Substitutions in a minibinder against YedF

The target is YedF, a bacterial sulfurtransferase-like protein of selenium metabolism; the sequence used here may represent just one domain.

Target sequence: MPMPDSETVLLIPRYGMGNAEPDLQLKVMSTYLKLLDENNLLPAIICFYTEGVKLTVEGSPVLDVLQSLEAKGVRIIVCVNCLTYYDLSDKFRVGIECGLTDIIEAQWHASKVLSL

The site combines the target's N-terminal stretch with a surface of strands, loops and flanking helices, where exposed nonpolar side chains lie among charged ones. The binder is a helical miniprotein of 66 residues.

Starting binder: QSRREREYEEERRLLEYFGQSREGYEYFRDNEEYYSRRLMRRYRDNPRVRRLYDDFMREGRRRYGD

In silico complex, binder last:
């Protein structure tokens, strides 16, 4: 059975990856997460904040893959103040609402932090 | 149904995943801080989740001689 990598924390602050057109950025982000899931490259925690929280709400193309990662023991934590800022609290669908303090604690305990 | 019931079911499924093997039990035991206490308000605020974790750890100690 695959276990998450206890040394690795993933930060997702954006609705996409890279520097390109928005639809390409989102497509690459979706593919990245799908490949993590398919290849069992499992961070211990994935942290969503600022624009990245849009990936955790109704309508996001990655809800199913995030749920699959959760089912394999990956913790998903999502900045509650960011959800409120975007008026998305009612649409939140995956993960655990948290404060920025929780994201900081994840960053400072990890041996490896990957920010997308 | 209720927030606490949803939290309980989510944690129960997580522990079912880790409870399938010695490796899963040991991973959870050795990484408890990612699952309880500091990062999990539901652990601190939901007595059913706390009991679920306590039961999981007790069974793991019994089964694997920990």
């Amino acid at each position: 059975m695959p276990m998450p990598d206890s040394e690795t924390v993933l930060l997702i602050p954006r609705y996409g990856m890279g520097n390109a057109e928005p639809d390409l950025q989102l497509k690459v982000m979706s593919t990245y997460l799908k490949l993590l899931d398919e290849n069992n490259l499992l961070p211990a925690i994935i942290c969503f904040y600022t624009e990245g929280v849009k990936l955790t709400v109704e309508g996001s193309p990655v809800l199913d893959v995030l749920q699959s990662l959760e089912a394999k023991g990956v913790r998903i934590i999502v900045c509650v103040n960011c959800l409120t800022y975007y008026d998305l609290s009612d649409k939140f669908r995956v993960g655990i609402e948290c404060g920025l303090t929780d994201i900081i604690e994840a960053q400072w305990h990890a041996s490896k932090v990957l920010s997308l | 149904q209720s927030r606490r019931e949803r939290e309980y079911e989510e944690e129960r499924r997580l522990l079912e995943y880790f409870g399938q093997s010695r490796e899963g039990y040991e991973y959870f035991r050795d990484n408890e801080e990612y699952y309880s206490r500091r990062l999990m308000r539901r652990y601190r605020d939901n007595p059913r989740v706390r009991r679920l974790y306590d039961d999981f750890m007790r069974e793991g100690r019994r089964r694997y001689g920990d």

At the outset, binder Tyr17, Phe18, Gln20, Glu23 and Tyr27, from helices 1 and 2, gather around the target's N-terminus. Binder Glu11 forms a salt bridge with target Arg75, and binder helix 3 reaches target Ile45, Ile96, Asp102 and Glu105.

Every structure and outcome here is a computed view of the interface, not a laboratory result. Substitutions are always in the binder, and each variant is built on and compared with the baseline, the best design up to that point.

1. E23R reverses the charge of a helix 2 glutamate that rests against target Met3. The predicted binding outcome is a wash, and the baseline stays. Arg23 still touches that methionine, suggesting that either long side chain will serve. The pose shifts, trading the salt bridge between binder Glu11 and target Arg75 for one between binder Arg38 and target Glu70.

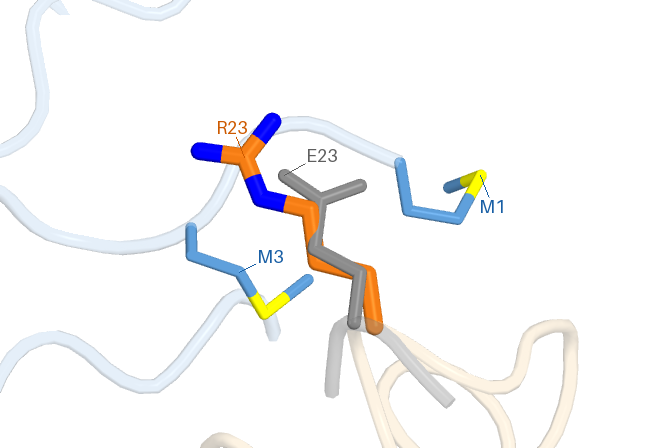
E23R beside target Met1 and Met3, with the old side chain gray, the new one orange and target residues blue. Throughout, dashed lines are the polar contacts of just the one model drawn; a bond that most other predictions lack is treated as absent in the text.

2. Y27H+Y34N replaces two tyrosines. Binder Tyr27 covers target Met3, Pro4 and Ser6, while binder Tyr34, in helix 3, lies against target Ser6, Ala44 and Ile45 and hydrogen-bonds to the serine's backbone. The prediction places this variant level with the baseline, and it is not kept. His27 retains target Met3 and Pro4, and Asn34 only target Ile45, so the contacts with the serine appear dispensable.

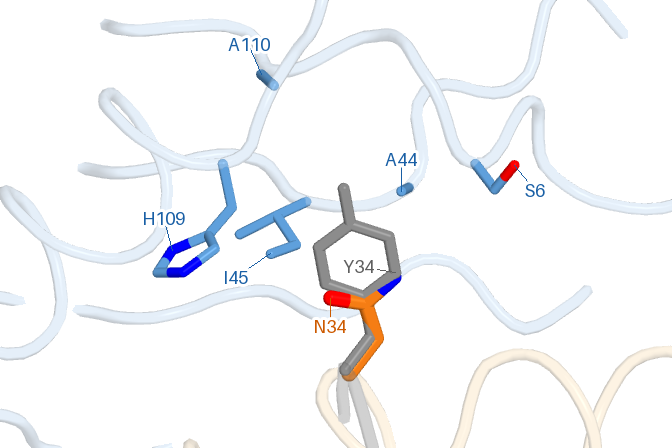
Y34N with target Ser6, Ala44, Ile45, His109 and Ala110.

3. F18L+Y27W alters two rings that share target Met3: binder Phe18 also meets target Gly73, and binder Tyr27 meets target Pro4 and Ser6. The computed binding call is a loss. The variant cannot be placed reliably, so there are no new contacts to read. Leucine may underfill one space or tryptophan crowd the other, but the effects cannot be separated.

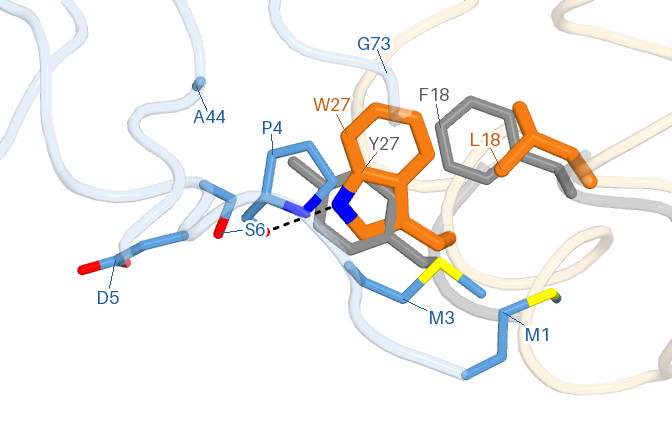
F18L+Y27W with target Met1, Met3, Pro4, Asp5, Ser6, Ala44 and Gly73.

4. L14Q+Y53W changes a helix 1 leucine lying over target Gly73 and a helix 4 tyrosine that hydrogen-bonds to target Arg75. Contact with the target is expected to strengthen, and both substitutions enter the baseline. Gln14 hydrogen-bonds to the backbone of target Glu70 and Val74, which a leucine side chain cannot do, while Trp53 makes no persistent contact. The pose shifts, pairing binder Arg6 with target Glu97 but bringing binder Glu10 near the like-charged target Glu70. The new amide is a plausible source of the gain, though neither substitution is tested alone.

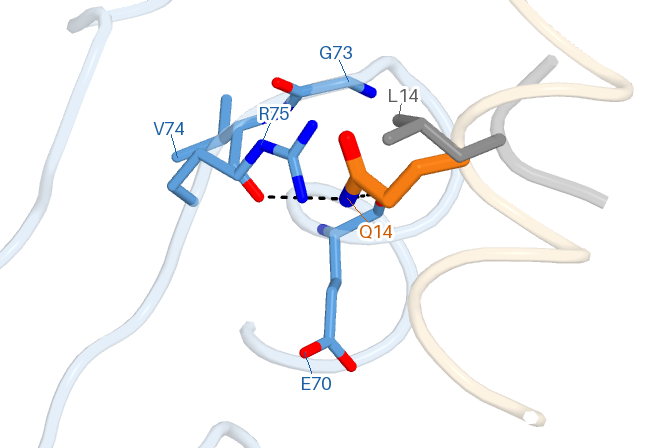
L14Q with target Glu70, Gly73, Val74 and Arg75.

5. G24K+R44Q replaces a helix 2 glycine that grazes target Met3 and a loop arginine with no lasting target contact. The modelled grip loosens sharply, and no dependable pose emerges. There may be too little room for lysine where the glycine sits, although the arginine could also matter to the binder's own fold.

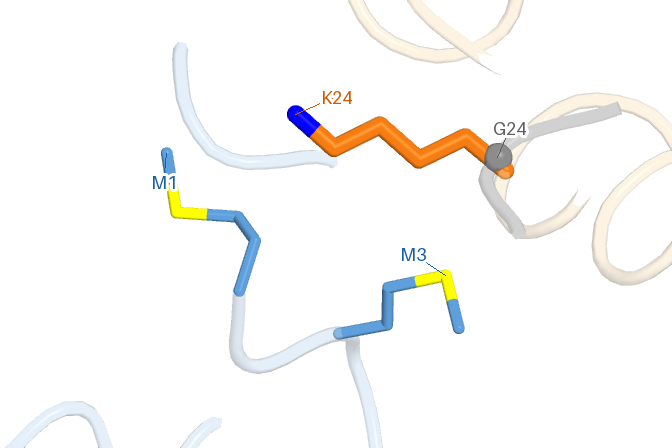
G24K with target Met1 and Met3.

6. F18H changes the helix 1 ring that now lies against target Met3, Pro4 and Gly73. The variant is predicted to behave as a severely compromised binder, with no settled position on the target. Histidine is smaller and more polar than phenylalanine, so this patch probably prefers a full-sized nonpolar ring. That would also fit the earlier variant containing F18L.

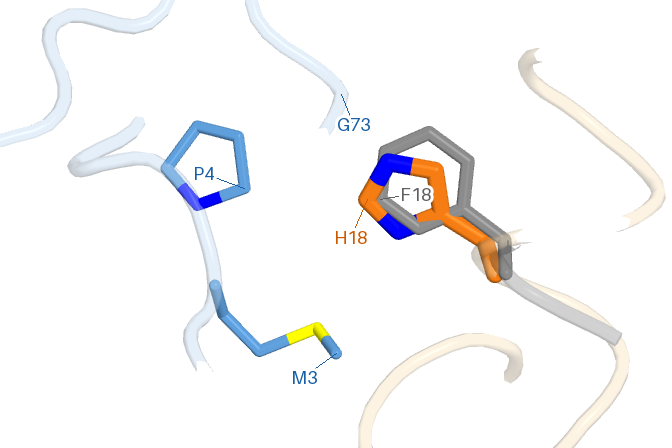
F18H with target Met3, Pro4 and Gly73.

7. E10F+L39M replaces the helix 1 glutamate beside target Glu70 and Ile96, and a helix 3 leucine now touching target Glu105 and Ala106. The predicted outcome is a gain in binding, and both are carried forward. Phe10 spreads across target Glu70, Arg75, Gly95 and Ile96, while Met39 contacts target Arg75. Exchanging a repulsive charge for a ring that covers this surface is a likely explanation, but this variant alone cannot divide the credit.

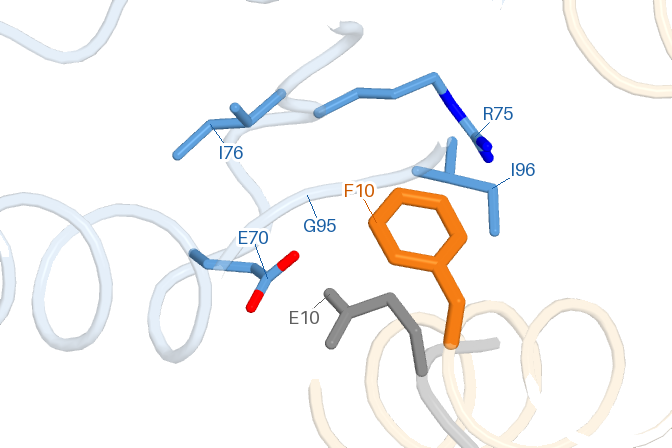
E10F with target Glu70, Arg75, Ile76, Gly95 and Ile96.

8. E11D+Y17L acts on helix 1. Binder Glu11 pairs with target Arg75, and binder Tyr17 spans target Met1, Met3, Ala71, Lys72 and Gly73 while hydrogen-bonding to the backbone of target Pro2. Computed binding falls far below the baseline, and the placement is uncertain. Aspartate keeps the charge but may lack the reach, and leucine has neither ring nor hydroxyl; either could be responsible.

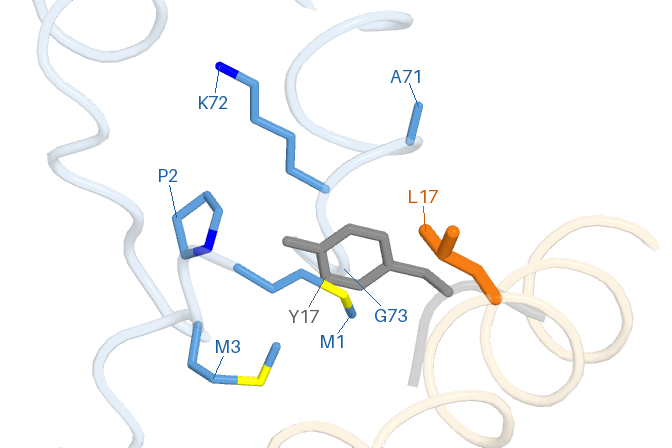
Y17L, laid onto the earlier pose, with target Met1, Pro2, Met3, Ala71, Lys72 and Gly73.

9. Y43F removes the hydroxyl from a helix 3 tyrosine that only brushes target Ile96. The predicted binding call is a large loss, without a trustworthy pose. So slight a contact does not explain the result. The hydroxyl might help hold the binder's helices together, but that is conjecture.

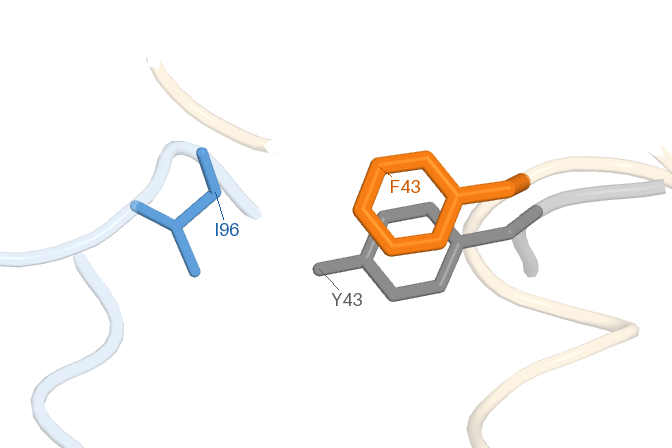
Y43F, laid onto the earlier pose, with target Ile96.

10. E11F+Q14L puts nonpolar side chains in place of the glutamate paired with target Arg75 and the glutamine bonded to the backbone of target Glu70 and Val74. Contact is expected to weaken greatly, and no convincing complex forms. Neither new side chain can make those polar interactions, which probably accounts for the loss. Leucine at 14 is compatible with a defined pose in the starting design, so suspicion leans toward Phe11, though the surroundings have changed since.

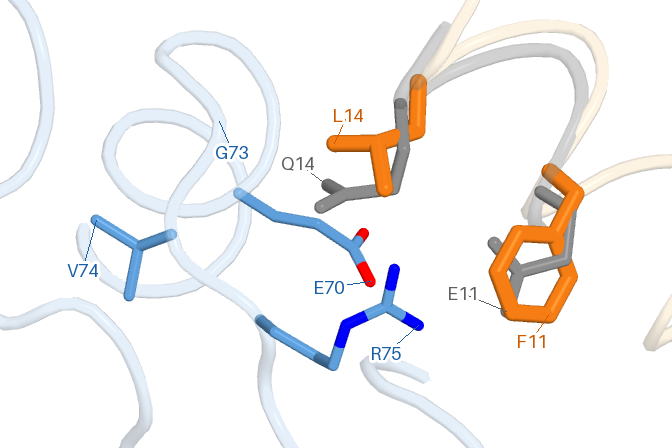
E11F+Q14L, laid onto the earlier pose, with target Glu70, Gly73, Val74 and Arg75.

11. F10I+G24F replaces the ring covering target Glu70, Arg75, Gly95 and Ile96, along with the glycine near target Met3. The predicted grip loosens drastically, leaving the pose unresolved. Branched isoleucine may be a poor stand-in for a flat ring, and phenylalanine may crowd position 24. Both variants that enlarge binder Gly24 fare badly, but each carries a second substitution.

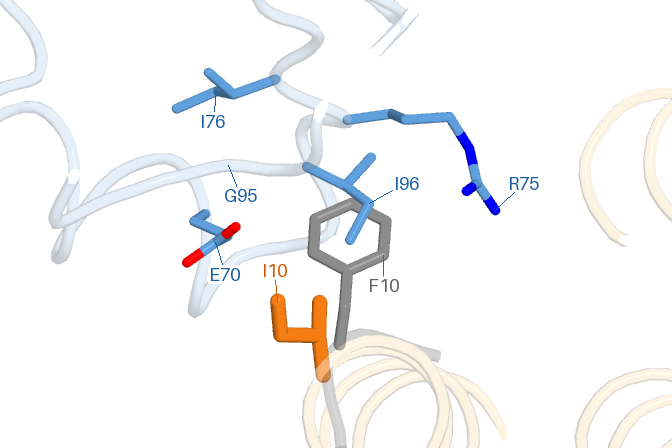
F10I, laid onto the earlier pose, with target Glu70, Arg75, Ile76, Gly95 and Ile96.

12. R6H changes the arginine near the start of helix 1 that forms a salt bridge with target Glu97. The variant is modelled as a much poorer binder, with no reliable placement. Histidine is shorter and mostly uncharged at neutral pH, so it probably cannot maintain an ion pair that secures this end of the helix.

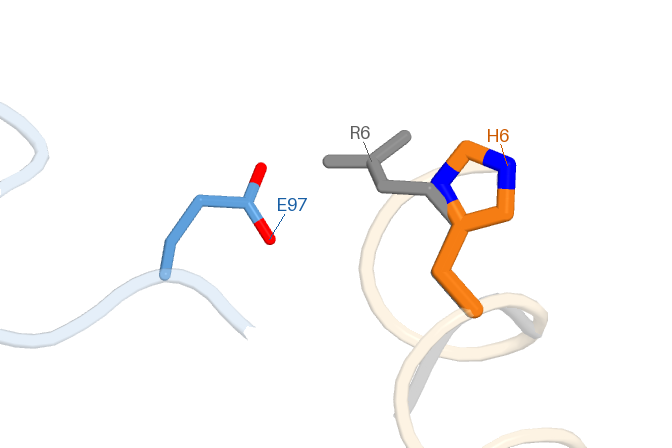
R6H, laid onto the earlier pose, with target Glu97.

13. F10E restores glutamate in place of the ring over target Glu70, Arg75, Gly95 and Ile96, leaving binder Met39 as it is. The computed binding outcome is a loss. The binder adopts a different pose, in which Glu10 has no consistent partner, perhaps because target Glu70 repels it. This single change supports the view that Phe10 contributes to the gain in variant 7.

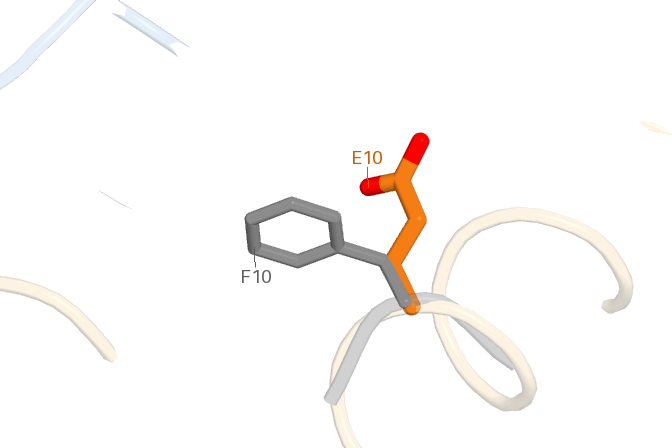
F10E, with the old binder laid onto the new pose and no target residue near enough to draw.

14. Q14E+Y17M changes the glutamine bonded to the backbone of target Glu70 and Val74, and the tyrosine linking the target's N-terminus to its Ala71–Gly73 segment. Predicted binding lands well below the baseline, and no pose is credible. A charged glutamate cannot donate hydrogen bonds and would sit near target Glu70, while methionine gives up both ring and hydroxyl. Their shares of this large loss are unknown.

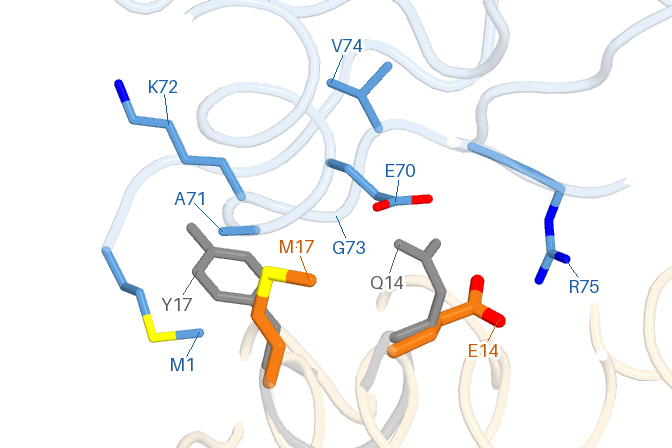
Q14E+Y17M, laid onto the earlier pose, with target Met1, Glu70, Ala71, Lys72, Gly73, Val74 and Arg75.

15. F10Y adds a hydroxyl to the ring lying across target Glu70, Arg75, Gly95 and Ile96. The computed binding call is a large gain, and this becomes the baseline. Tyr10 keeps those contacts and adds hydrogen bonds to target Glu70 and the backbone of target Ile76. The ring seems to cover the nonpolar surface while the hydroxyl satisfies polar groups at its edge. The gain comes despite binder Arg38 now lying near the like-charged target Arg75.

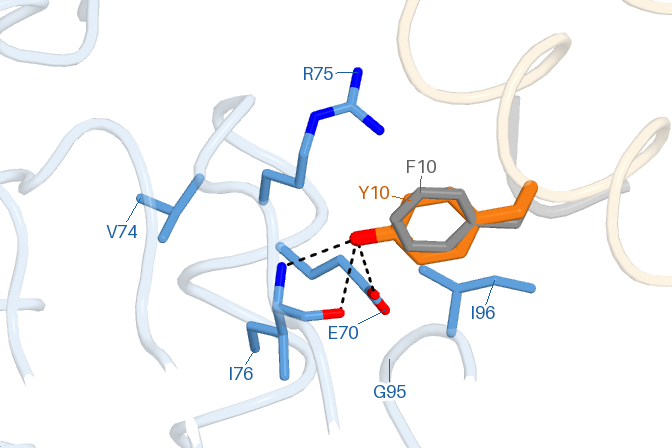
F10Y with target Glu70, Val74, Arg75, Ile76, Gly95 and Ile96.

16. Q14N shortens the amide side chain that lies over target Gly73 and bonds to the backbone of target Glu70 and Val74. Binding is expected to persist about unchanged, and the baseline keeps glutamine. Asn14 finds other hydrogen-bond partners in target Arg75 and the backbone of target Gly73. This segment apparently offers a neutral amide more than one workable arrangement.

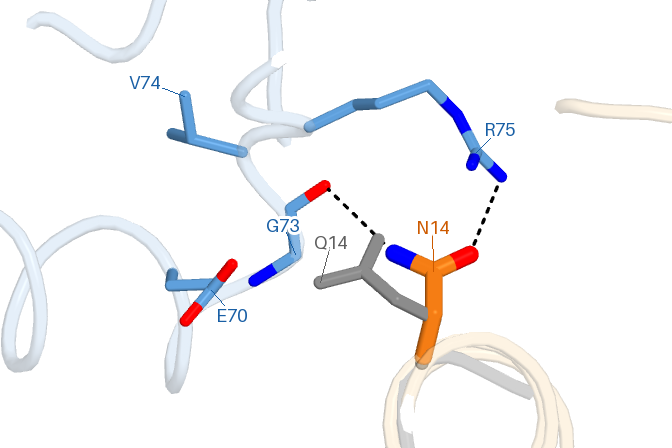
Q14N with target Glu70, Gly73, Val74 and Arg75.

17. Y10R replaces the tyrosine that hydrogen-bonds to target Glu70 and Ile76 and also covers target Arg75, Gly95 and Ile96. The modelled grip becomes far looser. Arg10 does form a salt bridge with target Glu70 and a hydrogen bond to the backbone of target Gly95, but it loses target Arg75 and Ile76, and binder Arg6 no longer pairs with target Glu97. Complementary charge seems unable to replace the fit of the ring.

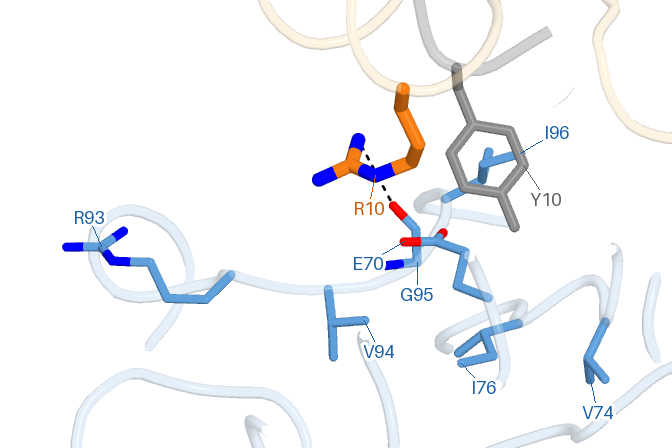
Y10R with target Glu70, Val74, Ile76, Arg93, Val94, Gly95 and Ile96.

18. N31R+Y34W changes a loop asparagine that hydrogen-bonds to target His109 and the helix 3 tyrosine now resting on target Glu105 and His109. The variant is predicted to be a weaker binder and is set aside. Arg31 touches target Ser6 instead, and Trp34 keeps only the histidine. Losing the hydrogen bond, the glutamate contact or both may explain the decline.

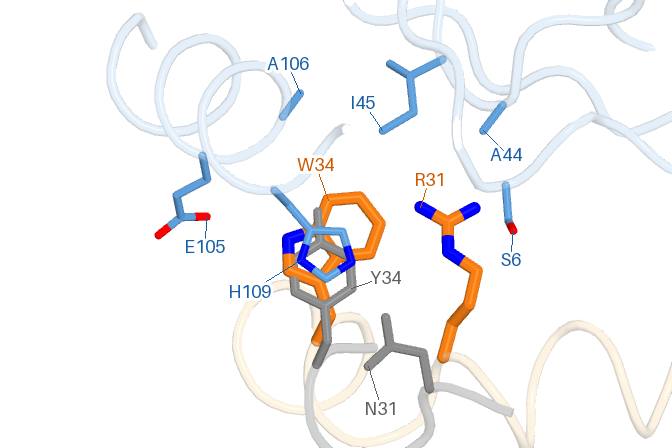
N31R+Y34W with target Ser6, Ala44, Ile45, Glu105, Ala106 and His109.

The best design is variant 15, which carries E10Y+L14Q+L39M+Y53W relative to the start. It is predicted to bind far better than the starting design, and its interface is modelled with confidence.

Final binder: QSRREREYEYERRQLEYFGQSREGYEYFRDNEEYYSRRMMRRYRDNPRVRRLWDDFMREGRRRYGD

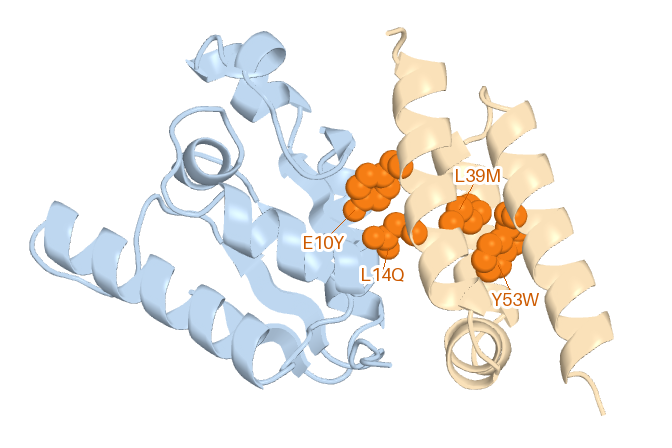
The final complex, with the target pale blue, the binder pale orange and side chains that differ from the start as orange spheres.

The predictions favor an interface carried mainly by binder helix 1. Position 10 does best with tyrosine, whose ring covers the surface between target Glu70 and Ile96 while its hydroxyl makes hydrogen bonds; glutamate and arginine both do worse. Position 14 suits a neutral amide, glutamine or asparagine, facing the target's backbone. Position 6 favors arginine opposite target Glu97, and position 18 phenylalanine against target Met3 and Pro4, with histidine best avoided at both.

The predictions also favor keeping binder Glu11 opposite target Arg75, binder Tyr17 and the small Gly24 beside the target's N-terminus, and binder Asn31 and Tyr34 at target His109, although that evidence comes from paired substitutions. Binder positions 23 and 27 tolerate arginine and histidine respectively, at least in the starting design. Sparse contact does not make a position safe to change: binder Tyr43 hardly reaches the target, yet predicted binding falls steeply without its hydroxyl.